The target is a type II toxin-antitoxin system RelE/ParE family toxin.

Target sequence: MAEEQFRVVFTERAGADLEDIVGYWSDRNDPERGVQYAHDLPHEAVRTLSRPSEARSGGYLLRSDYPEVEELSVFKRSYRILYLVKESEVEVEVLRFWPSRRDEPFQGRQRR

Starting nanobody sequence: EVQLVESGGGLVQAGGSLRLSCVASGITLSTYYVAWYRQPPGNERDWVATILRDKAYYADSVKGRFTVSRDNAKNTLYLQMNSLEPEDTATYYCWDFIRNIWGQGTLVTVSS

Predicted structure:
């Protein structure tokens, strides 16, 4: 029972990504959709990644700079949730909420 | 533990005003991913307004009548509701969507 659920936590940068998503949809005259994604993404992260089997089955990024970072594609692959599994803390740390059509997610768009 | 507590609901006549409060404990609202939802009697929860850091977003049905604001010194989010209509009757909830924590709700009844 002790490892039944991971605690899911979010970084400040993941929160900022939600603001960017709201801004993106507001610019397209659909602010309610942006707010709905900003609502649904953290809810989906908590629902799915609190289960260890789901959290451990993520895909890894192909870049050696971030070997432990996993991703979960959501909403018909419209967004990616990037996260770390911290086994010793029994938690998942969500690092980013990232649109699938954007470039490199870490430290800005130019990061390799 | 993180808690959100709503207050300020009550009975008001159409055309009147109420201000709801959402007080947080265990977290600092200055980092800010809180939404107001409402649940009309016998219906599902509907989005009302969201504050993301420094920016507020509103459902079309309340735009121009409702204003969300924050008092960081009191760790409190406010929903100012003006020009109330019977269709605004609902239980109003605040939701911290990063931590997935709902308040208990506060009932607003608008009589015609």
């Amino acid at each position: 029972m002790a490892e039944e659920q991971f605690r899911v936590v979010f970084t400040e940068r993941a929160g900022a990504d939600l603001e960017d998503i709201v801004g993106y949809w507001s610019d397209r005259n659909d602010p309610e959709r942006g707010v709905q994604y900003a609502h649904d993404l953290p809810h989906e992260a908590v629902r799915t990644l609190s289960r260890p089997s789901e959290a451990r089955s993520g895909g890894y990024l192909l870049r050696s700079d971030y070997p432990e970072v996993e991703e979960l594609s959501v909403f018909k692959r419209s967004y990616r949730i990037l996260y770390l599994v911290k086994e010793s803390e029994v938690e998942v740390e969500v690092l980013r909420f990232w649109p699938s059509r954007r470039d490199e997610p870490f430290q800005g768009r130019q990061r390799r | 533990e993180v808690q959100l507590v709503e207050s300020g609901g009550g009975l008001v006549q159409a055309g009147g005003s109420l201000r709801l409060s959402c007080v947080a404990s265990g977290i600092t609202l200055s980092t800010y991913y809180v939404a107001w939802y409402r649940q009309p009697p016998g219906n599902e929860r509907d989005w009302v307004a969201t504050i993301l850091r420094d920016k507020a977003y509103y459902a079309d049905s309340v735009k121009g009548r409702f204003t969300v604001s924050r008092d960081n010194a009191k760790n409190t989010l406010y929903l100012q509701m003006n020009s109330l209509e019977p269709e605004d009757t609902a239980t109003y909830y605040c939701w911290d969507f990063i931590r997935n924590i709902w308040g208990q709700g506060t009932l607003v009844t608008v009589s015609s």

All structures and binding changes described here were predicted by computer, not measured in the lab.

## Variant 1: positions 32, 57 and 95

The bottom line on Y32→K, Y57→T and W95→T in the nanobody was essentially unchanged predicted binding. In CDR2, Y57 had rested against target V22 and V35, whereas T57 met V35 and H39 and hydrogen-bonded to Q36. CDR3 position 95 lost target H39, and K32 in CDR1 only grazed target E12. The nanobody shifted, so gains may have offset losses. The starting design remained the current lead.

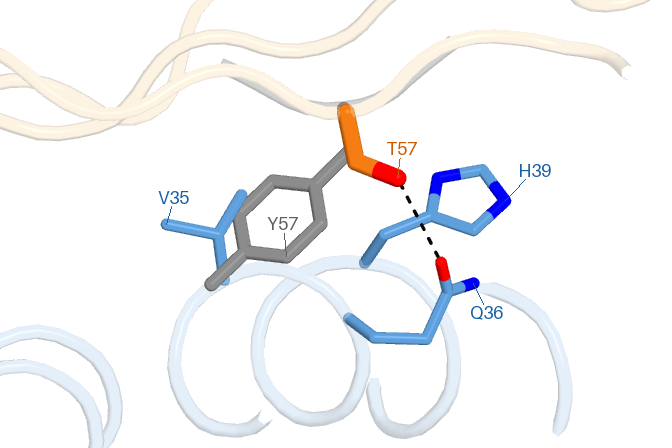
Y57→T near target V35, Q36 and H39, with the old binder laid onto the new pose (old side chain gray, new orange, target residues blue). Here and below, any dashes link polar atoms that lie close in one sampled model; some don't hold up in repeat predictions, and the text doesn't count them.

## Variant 2: positions 31, 95 and 98

For the T31→N, W95→R and I98→G variant, predicted affinity fell relative to the current lead. T31 in CDR1 had made no lasting contact, but W95 and I98 in CDR3 had covered target H39 and F10. Losing that packing may have mattered, though no reliable pose emerged to show it. The variant was dropped.

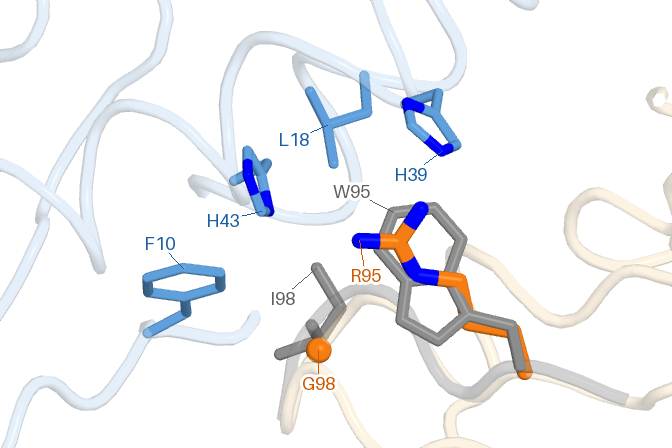
I98→G and W95→R, overlaid on the earlier pose, with target F10, L18, H39 and H43.

## Variant 3: positions 53, 98 and 99

For modelled binding, R53→H, I98→L and R99→T together were beneficial. In CDR2, H53 still lay against target E19 but lacked the arginine's salt bridges to E12 and E19. Position 98 moved from target F10 to E12, and position 99, previously free, brushed target V9.

As the pose shifted, binder F97 left target A38 and gained F10 and A14, while binder Y32 reached target E12. Better seating of the F97 ring may have outweighed the lost salt bridges, but no single mutation can be credited. This variant became the current lead.

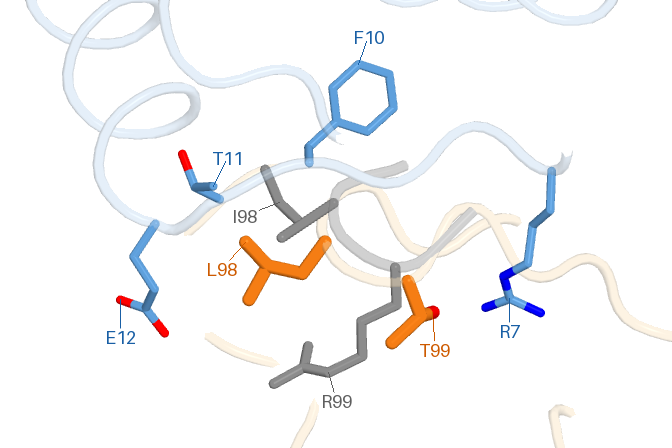
I98→L and R99→T with target R7, F10, T11 and E12, the old binder laid onto the new pose.

## Variant 4: position 95

The verdict on W95→D was much poorer predicted binding. In the current lead, the tryptophan lay against target P42 and H43, and with aspartate the complex could not be modelled confidently. A small charged group probably could not replace that broad ring. Threonine had been tolerated in variant 1, but with other mutations and a different pose. W95 was kept.

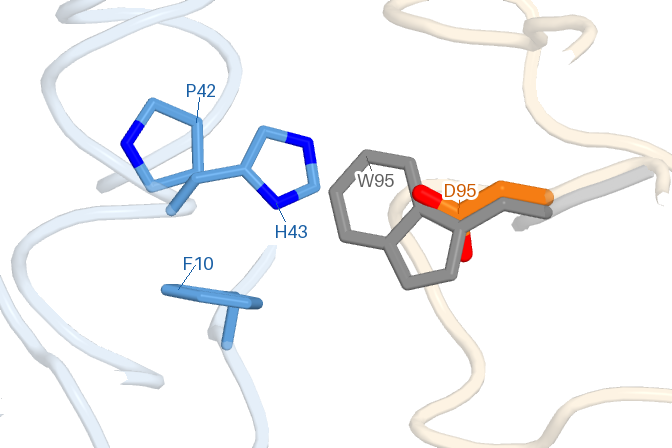
W95→D, overlaid on the earlier pose, with target F10, P42 and H43.

## Variant 5: positions 33, 97 and 99

With Y33→R, F97→D and T99→V, expected affinity fell sharply. Y33 in CDR1 had contacted target A38, and T99 had skimmed target V9. Binder F97 had occupied a nonpolar patch formed by target F10, A14, G15, L18, P42 and the target's own F97. Burying a charge there would be costly, a plausible reason why no dependable pose was found. The current lead stood.

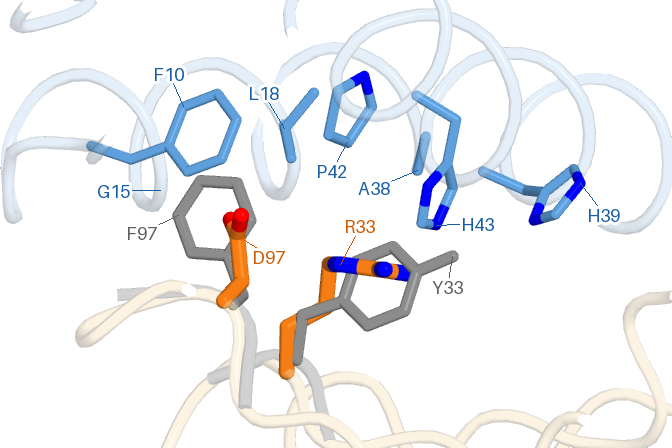
F97→D and Y33→R, overlaid on the earlier pose, with target residues including F10, L18, A38 and P42.

## Variant 6: position 97

For predicted binding, F97→H was very harmful. Phenylalanine's contacts across the nonpolar patch gave way to an uncertain placement of the whole nanobody. Histidine is also a flat ring, but smaller and more polar, which suggests that aromaticity alone was not enough. The mutation was discarded.

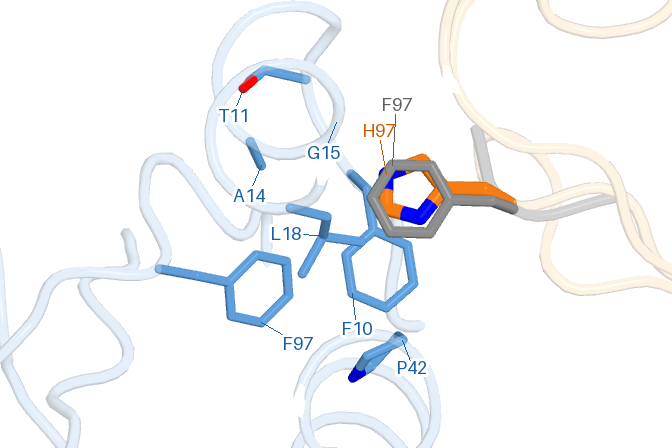
F97→H with target residues including F10, A14, L18 and P42.

## Variant 7: position 99

The result of T99→Y was improved binding in the model. Threonine had made only glancing contact with V9 on a target strand, and tyrosine touched V9 and R7 just as lightly. These contacts do not really explain the gain. Y99 was carried into the current lead.

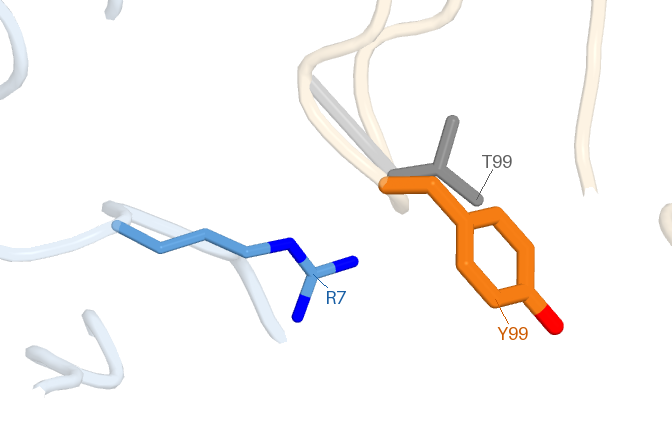
T99→Y beside target R7.

## Variant 8: positions 32, 33 and 97

For the Y32→P, Y33→K and F97→R variant, computed affinity dropped far below that of the current lead. Y32 had leaned on target E12, while Y33 had touched target L18 and A38 and hydrogen-bonded to the A38 backbone. No trustworthy pose remained. A charge in the nonpolar patch was a likely cause, though proline might also have distorted CDR1. None of the mutations was kept.

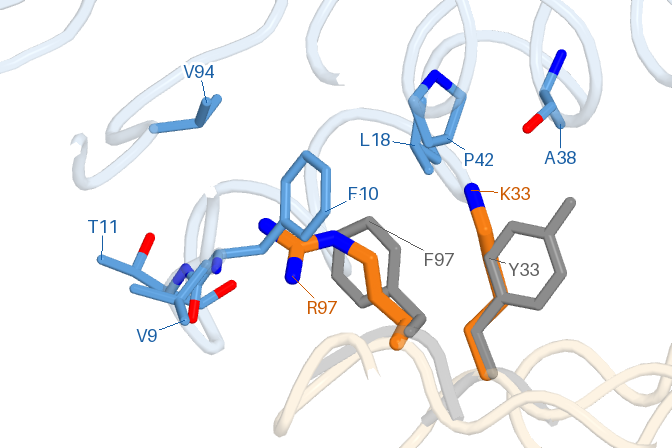
F97→R and Y33→K, overlaid on the earlier pose, with target residues including F10, L18, A38 and P42.

## Variant 9: position 97

For modelled binding, F97→G was severely damaging. Glycine left no side chain to fill the space among target F10, L18 and P42, and the nanobody had no clear placement. Because no charge was introduced, the result pointed to the value of the ring's packing, although added loop flexibility could have contributed. Phenylalanine stayed.

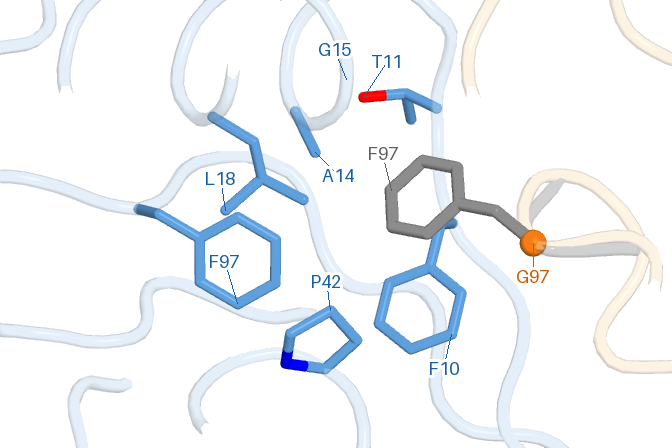
F97→G, overlaid on the earlier pose, with target residues including F10, G15, L18 and P42.

## Variant 10: position 95

The bottom line on W95→N was far weaker predicted binding. The tryptophan that covered target P42 and H43 was gone, and the pose became uncertain. Neutral asparagine fared as badly as aspartate, so lost ring surface was a likelier explanation than charge for both results. The current lead was unchanged.

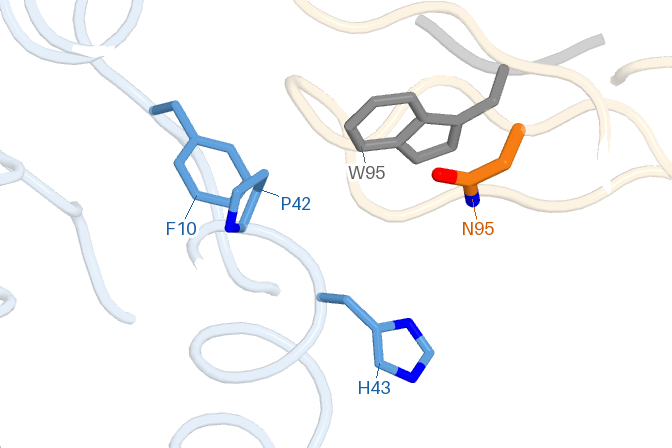
W95→N with target F10, P42 and H43.

## Variant 11: positions 33, 97 and 99

With Y33→F, F97→K and Y99→M, predicted affinity fell steeply. F33 lacked the hydroxyl suited to bonding with the target A38 backbone, M99 replaced a ring that had grazed target R7 and V9, and K97 put a charge at the position facing the nonpolar patch. No pose was reliable, but the single mutations at 97 made lysine the main suspect. The variant was set aside.

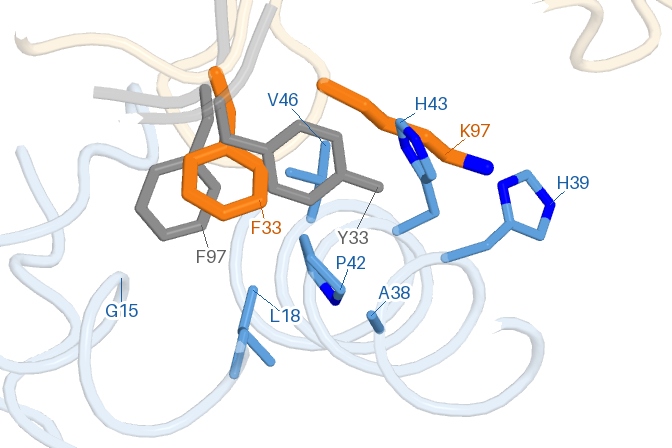
F97→K and Y33→F, overlaid on the earlier pose, with target residues including G15, L18, A38 and P42.

## Variant 12: positions 33, 53 and 98

For computed binding, Y33→M, H53→R and L98→Q were jointly beneficial. M33 exchanged the tyrosine's contacts with target L18 and A38 for packing against H39, which binder Y37 gave up. The restored R53 regained its salt bridge to target E19. Q98 lost leucine's contacts with target T11 and E12 but kept the backbone-to-backbone hydrogen bond with F10.

The recovered charge pair is an appealing explanation, though it was never tested alone. All three mutations entered the current lead.

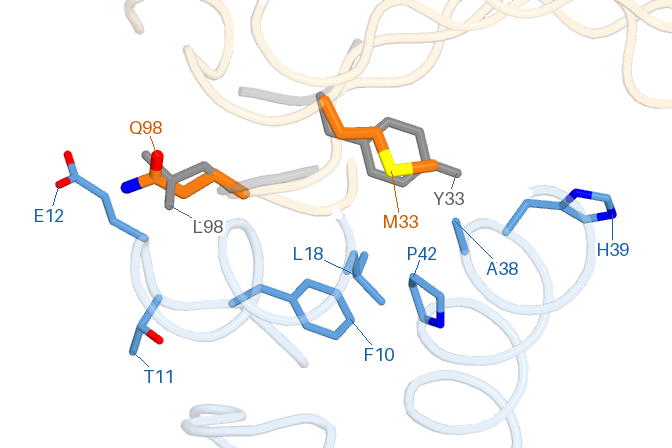
Y33→M and L98→Q with target residues including F10, E12, A38 and H39.

## Variant 13: positions 32, 57 and 97

The outcome of Y32→F, Y57→F and F97→L was much poorer modelled binding. In a shifted pose, position 32 moved from target E12, G15 and A16 to F10, G15 and L18, while F57 held target V22 but lost V35. L97 retained only F10 and P42 of the target's nonpolar patch.

Binder M33, L52 and W95 also lost packing, and a new salt bridge from R53 to target E12 apparently did not compensate. Even conservative mutations can rearrange an interface when combined. These were not kept.

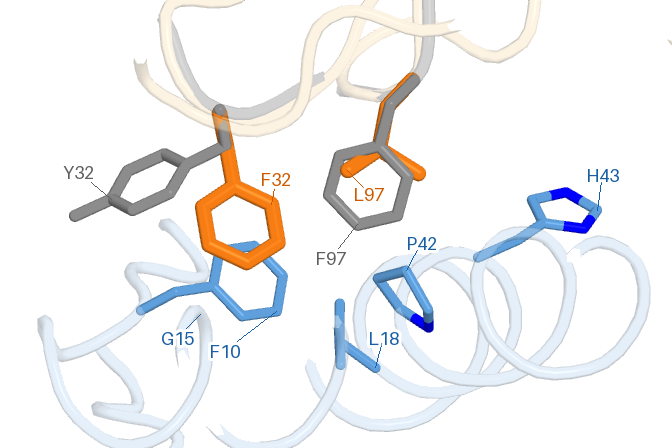
F97→L and Y32→F with target F10, G15, L18, P42 and H43, the old binder laid onto the new pose.

## Variant 14: positions 53, 57 and 100

For the R53→D, Y57→N and N100→I variant, expected affinity plunged. D53 put a negative charge where arginine had paired with target E19, and N57 removed the ring lying on target V22 and V35. In CDR3, N100 had touched target F10 and V46 and hydrogen-bonded to the V8 backbone, a bond isoleucine's side chain cannot make. Without a credible new pose, any of these could have been responsible. The current lead was retained.

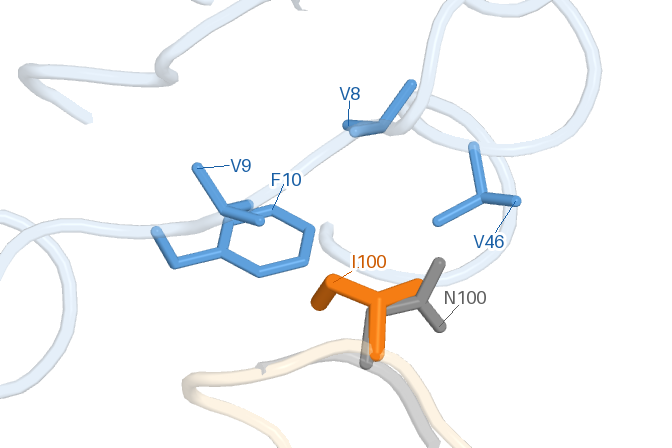
N100→I, overlaid on the earlier pose, with target V8, V9, F10 and V46.

## Variant 15: position 32

For predicted binding, Y32→N was beneficial. The tyrosine had spread across E12, G15 and A16 on a target helix. Asparagine kept the G15 contact and added a hydrogen bond to target E19, which binder R53 also engaged. A compact, well-placed polar group seemed to suit this site better than a bulky ring. The variant became the current lead.

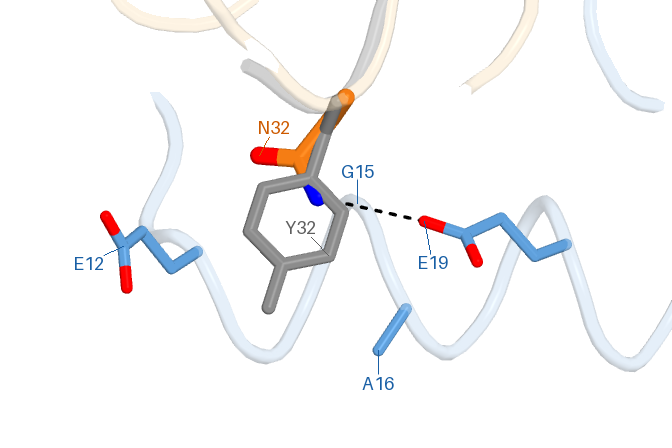
Y32→N with target E12, G15, A16 and E19.

## Variant 16: position 52

The verdict on L52→T was a large loss of computed binding. This CDR2 leucine had spanned target E19 and V22, whereas the shorter, more polar threonine reached only E19. Losing hydrophobic contact with V22 probably cost more than binder M33 gained by newly touching target L18. L52 was kept.

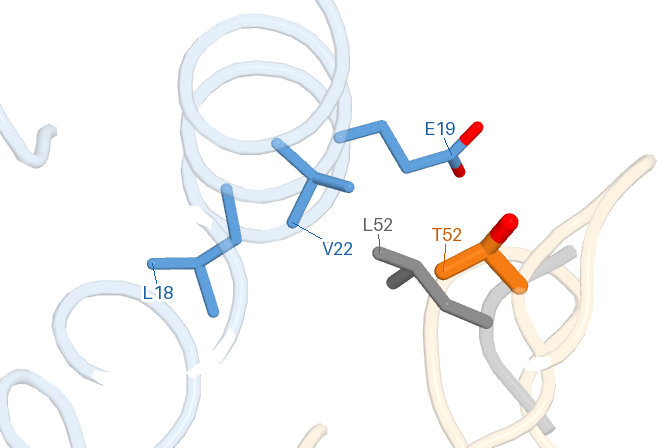
L52→T with target L18, E19 and V22.

## Variant 17: position 100

With N100→M, predicted affinity sank far below that of the current lead. Methionine still touched target F10 and reached P42, but lost asparagine's hydrogen bond to the target V8 backbone. The pose shifted, separating binder N32 from target G15 and breaking framework links from Y37 to target H43 and from K63 to target E32. The asparagine's bond may therefore have helped position the whole nanobody. N100 stayed.

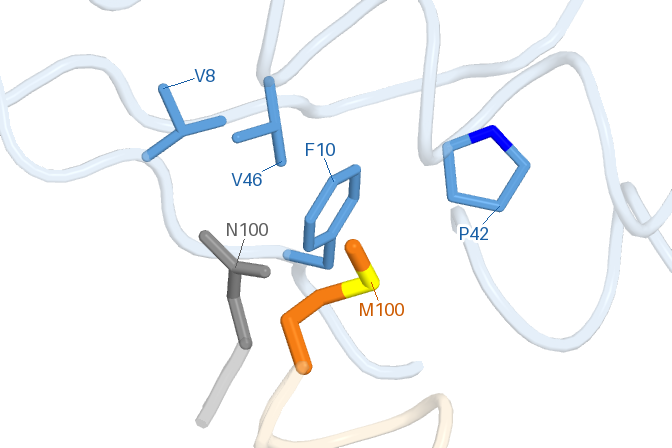
N100→M with target V8, F10, P42 and V46.

## Variant 18: positions 32, 34 and 98

For modelled binding, N32→Y, V34→T and Q98→H were harmful. Tyrosine returned to target E12, giving up the G15 contact and the E19 hydrogen bond. CDR1 position 34 made no stable contact before or after. H98 kept the main-chain bond to target F10 and also bonded to that backbone through its side chain. Given variant 15, the reversal at position 32 was the likeliest cause. The variant was dropped.

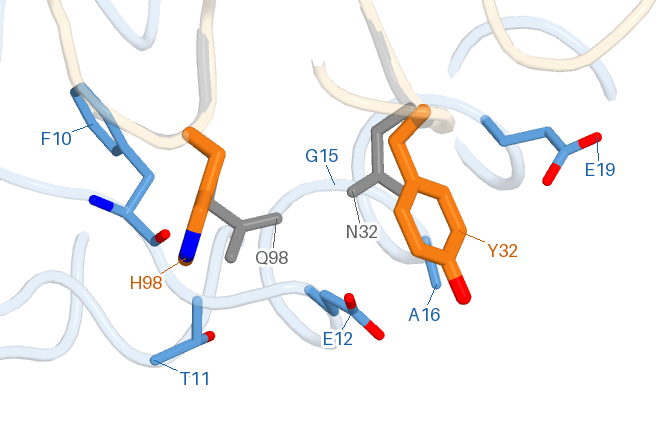
N32→Y and Q98→H with target residues including F10, E12, G15 and E19.

## The final design and the target's preferences

The best design was variant 15, predicted to bind far better than the starting nanobody. It differed from the start by Y32→N, Y33→M, I98→Q and R99→Y.

Final sequence: EVQLVESGGGLVQAGGSLRLSCVASGITLSTNMVAWYRQPPGNERDWVATILRDKAYYADSVKGRFTVSRDNAKNTLYLQMNSLEPEDTATYYCWDFQYNIWGQGTLVTVSS

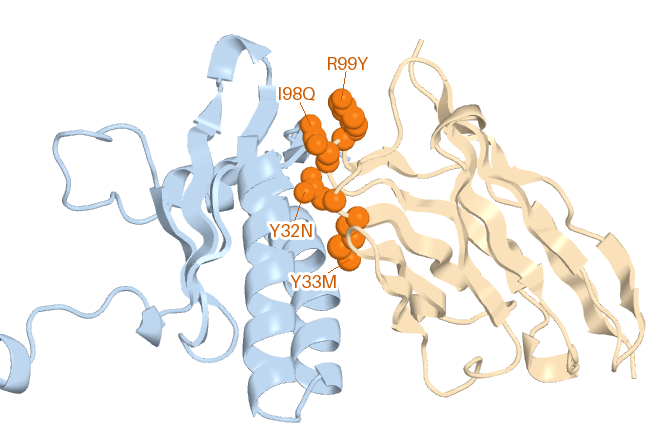
The final complex, with the target pale blue, the binder pale orange and side chains that differ from the start as orange spheres.

The predictions favored a CDR3 with two large hydrophobic rings: binder F97 in the patch around target F10, A14, L18 and P42, and W95 against target P42 and H43. Beside them, the preferred loop bonded to a target strand, through the N100 side chain to the V8 backbone and through the main chain at 98 to F10. Position 98 accepted different side chains, and tyrosine did better than threonine at 99 for unclear reasons.

Around target E19, the predictions favored a small hydrogen-bonding side chain at binder position 32 and, less certainly, arginine at 53. Binder L52 and Y57 supplied nonpolar cover for target V22, with Y57 extending to V35, while M33 and framework W47 lay against target H39.

The changes to avoid, by these predictions, were charged, polar or smaller residues at binder position 97, small polar residues at 95 once it sat on target P42 and H43, a shorter polar side chain at 52, and a nonpolar replacement for the hydrogen-bonding asparagine at 100.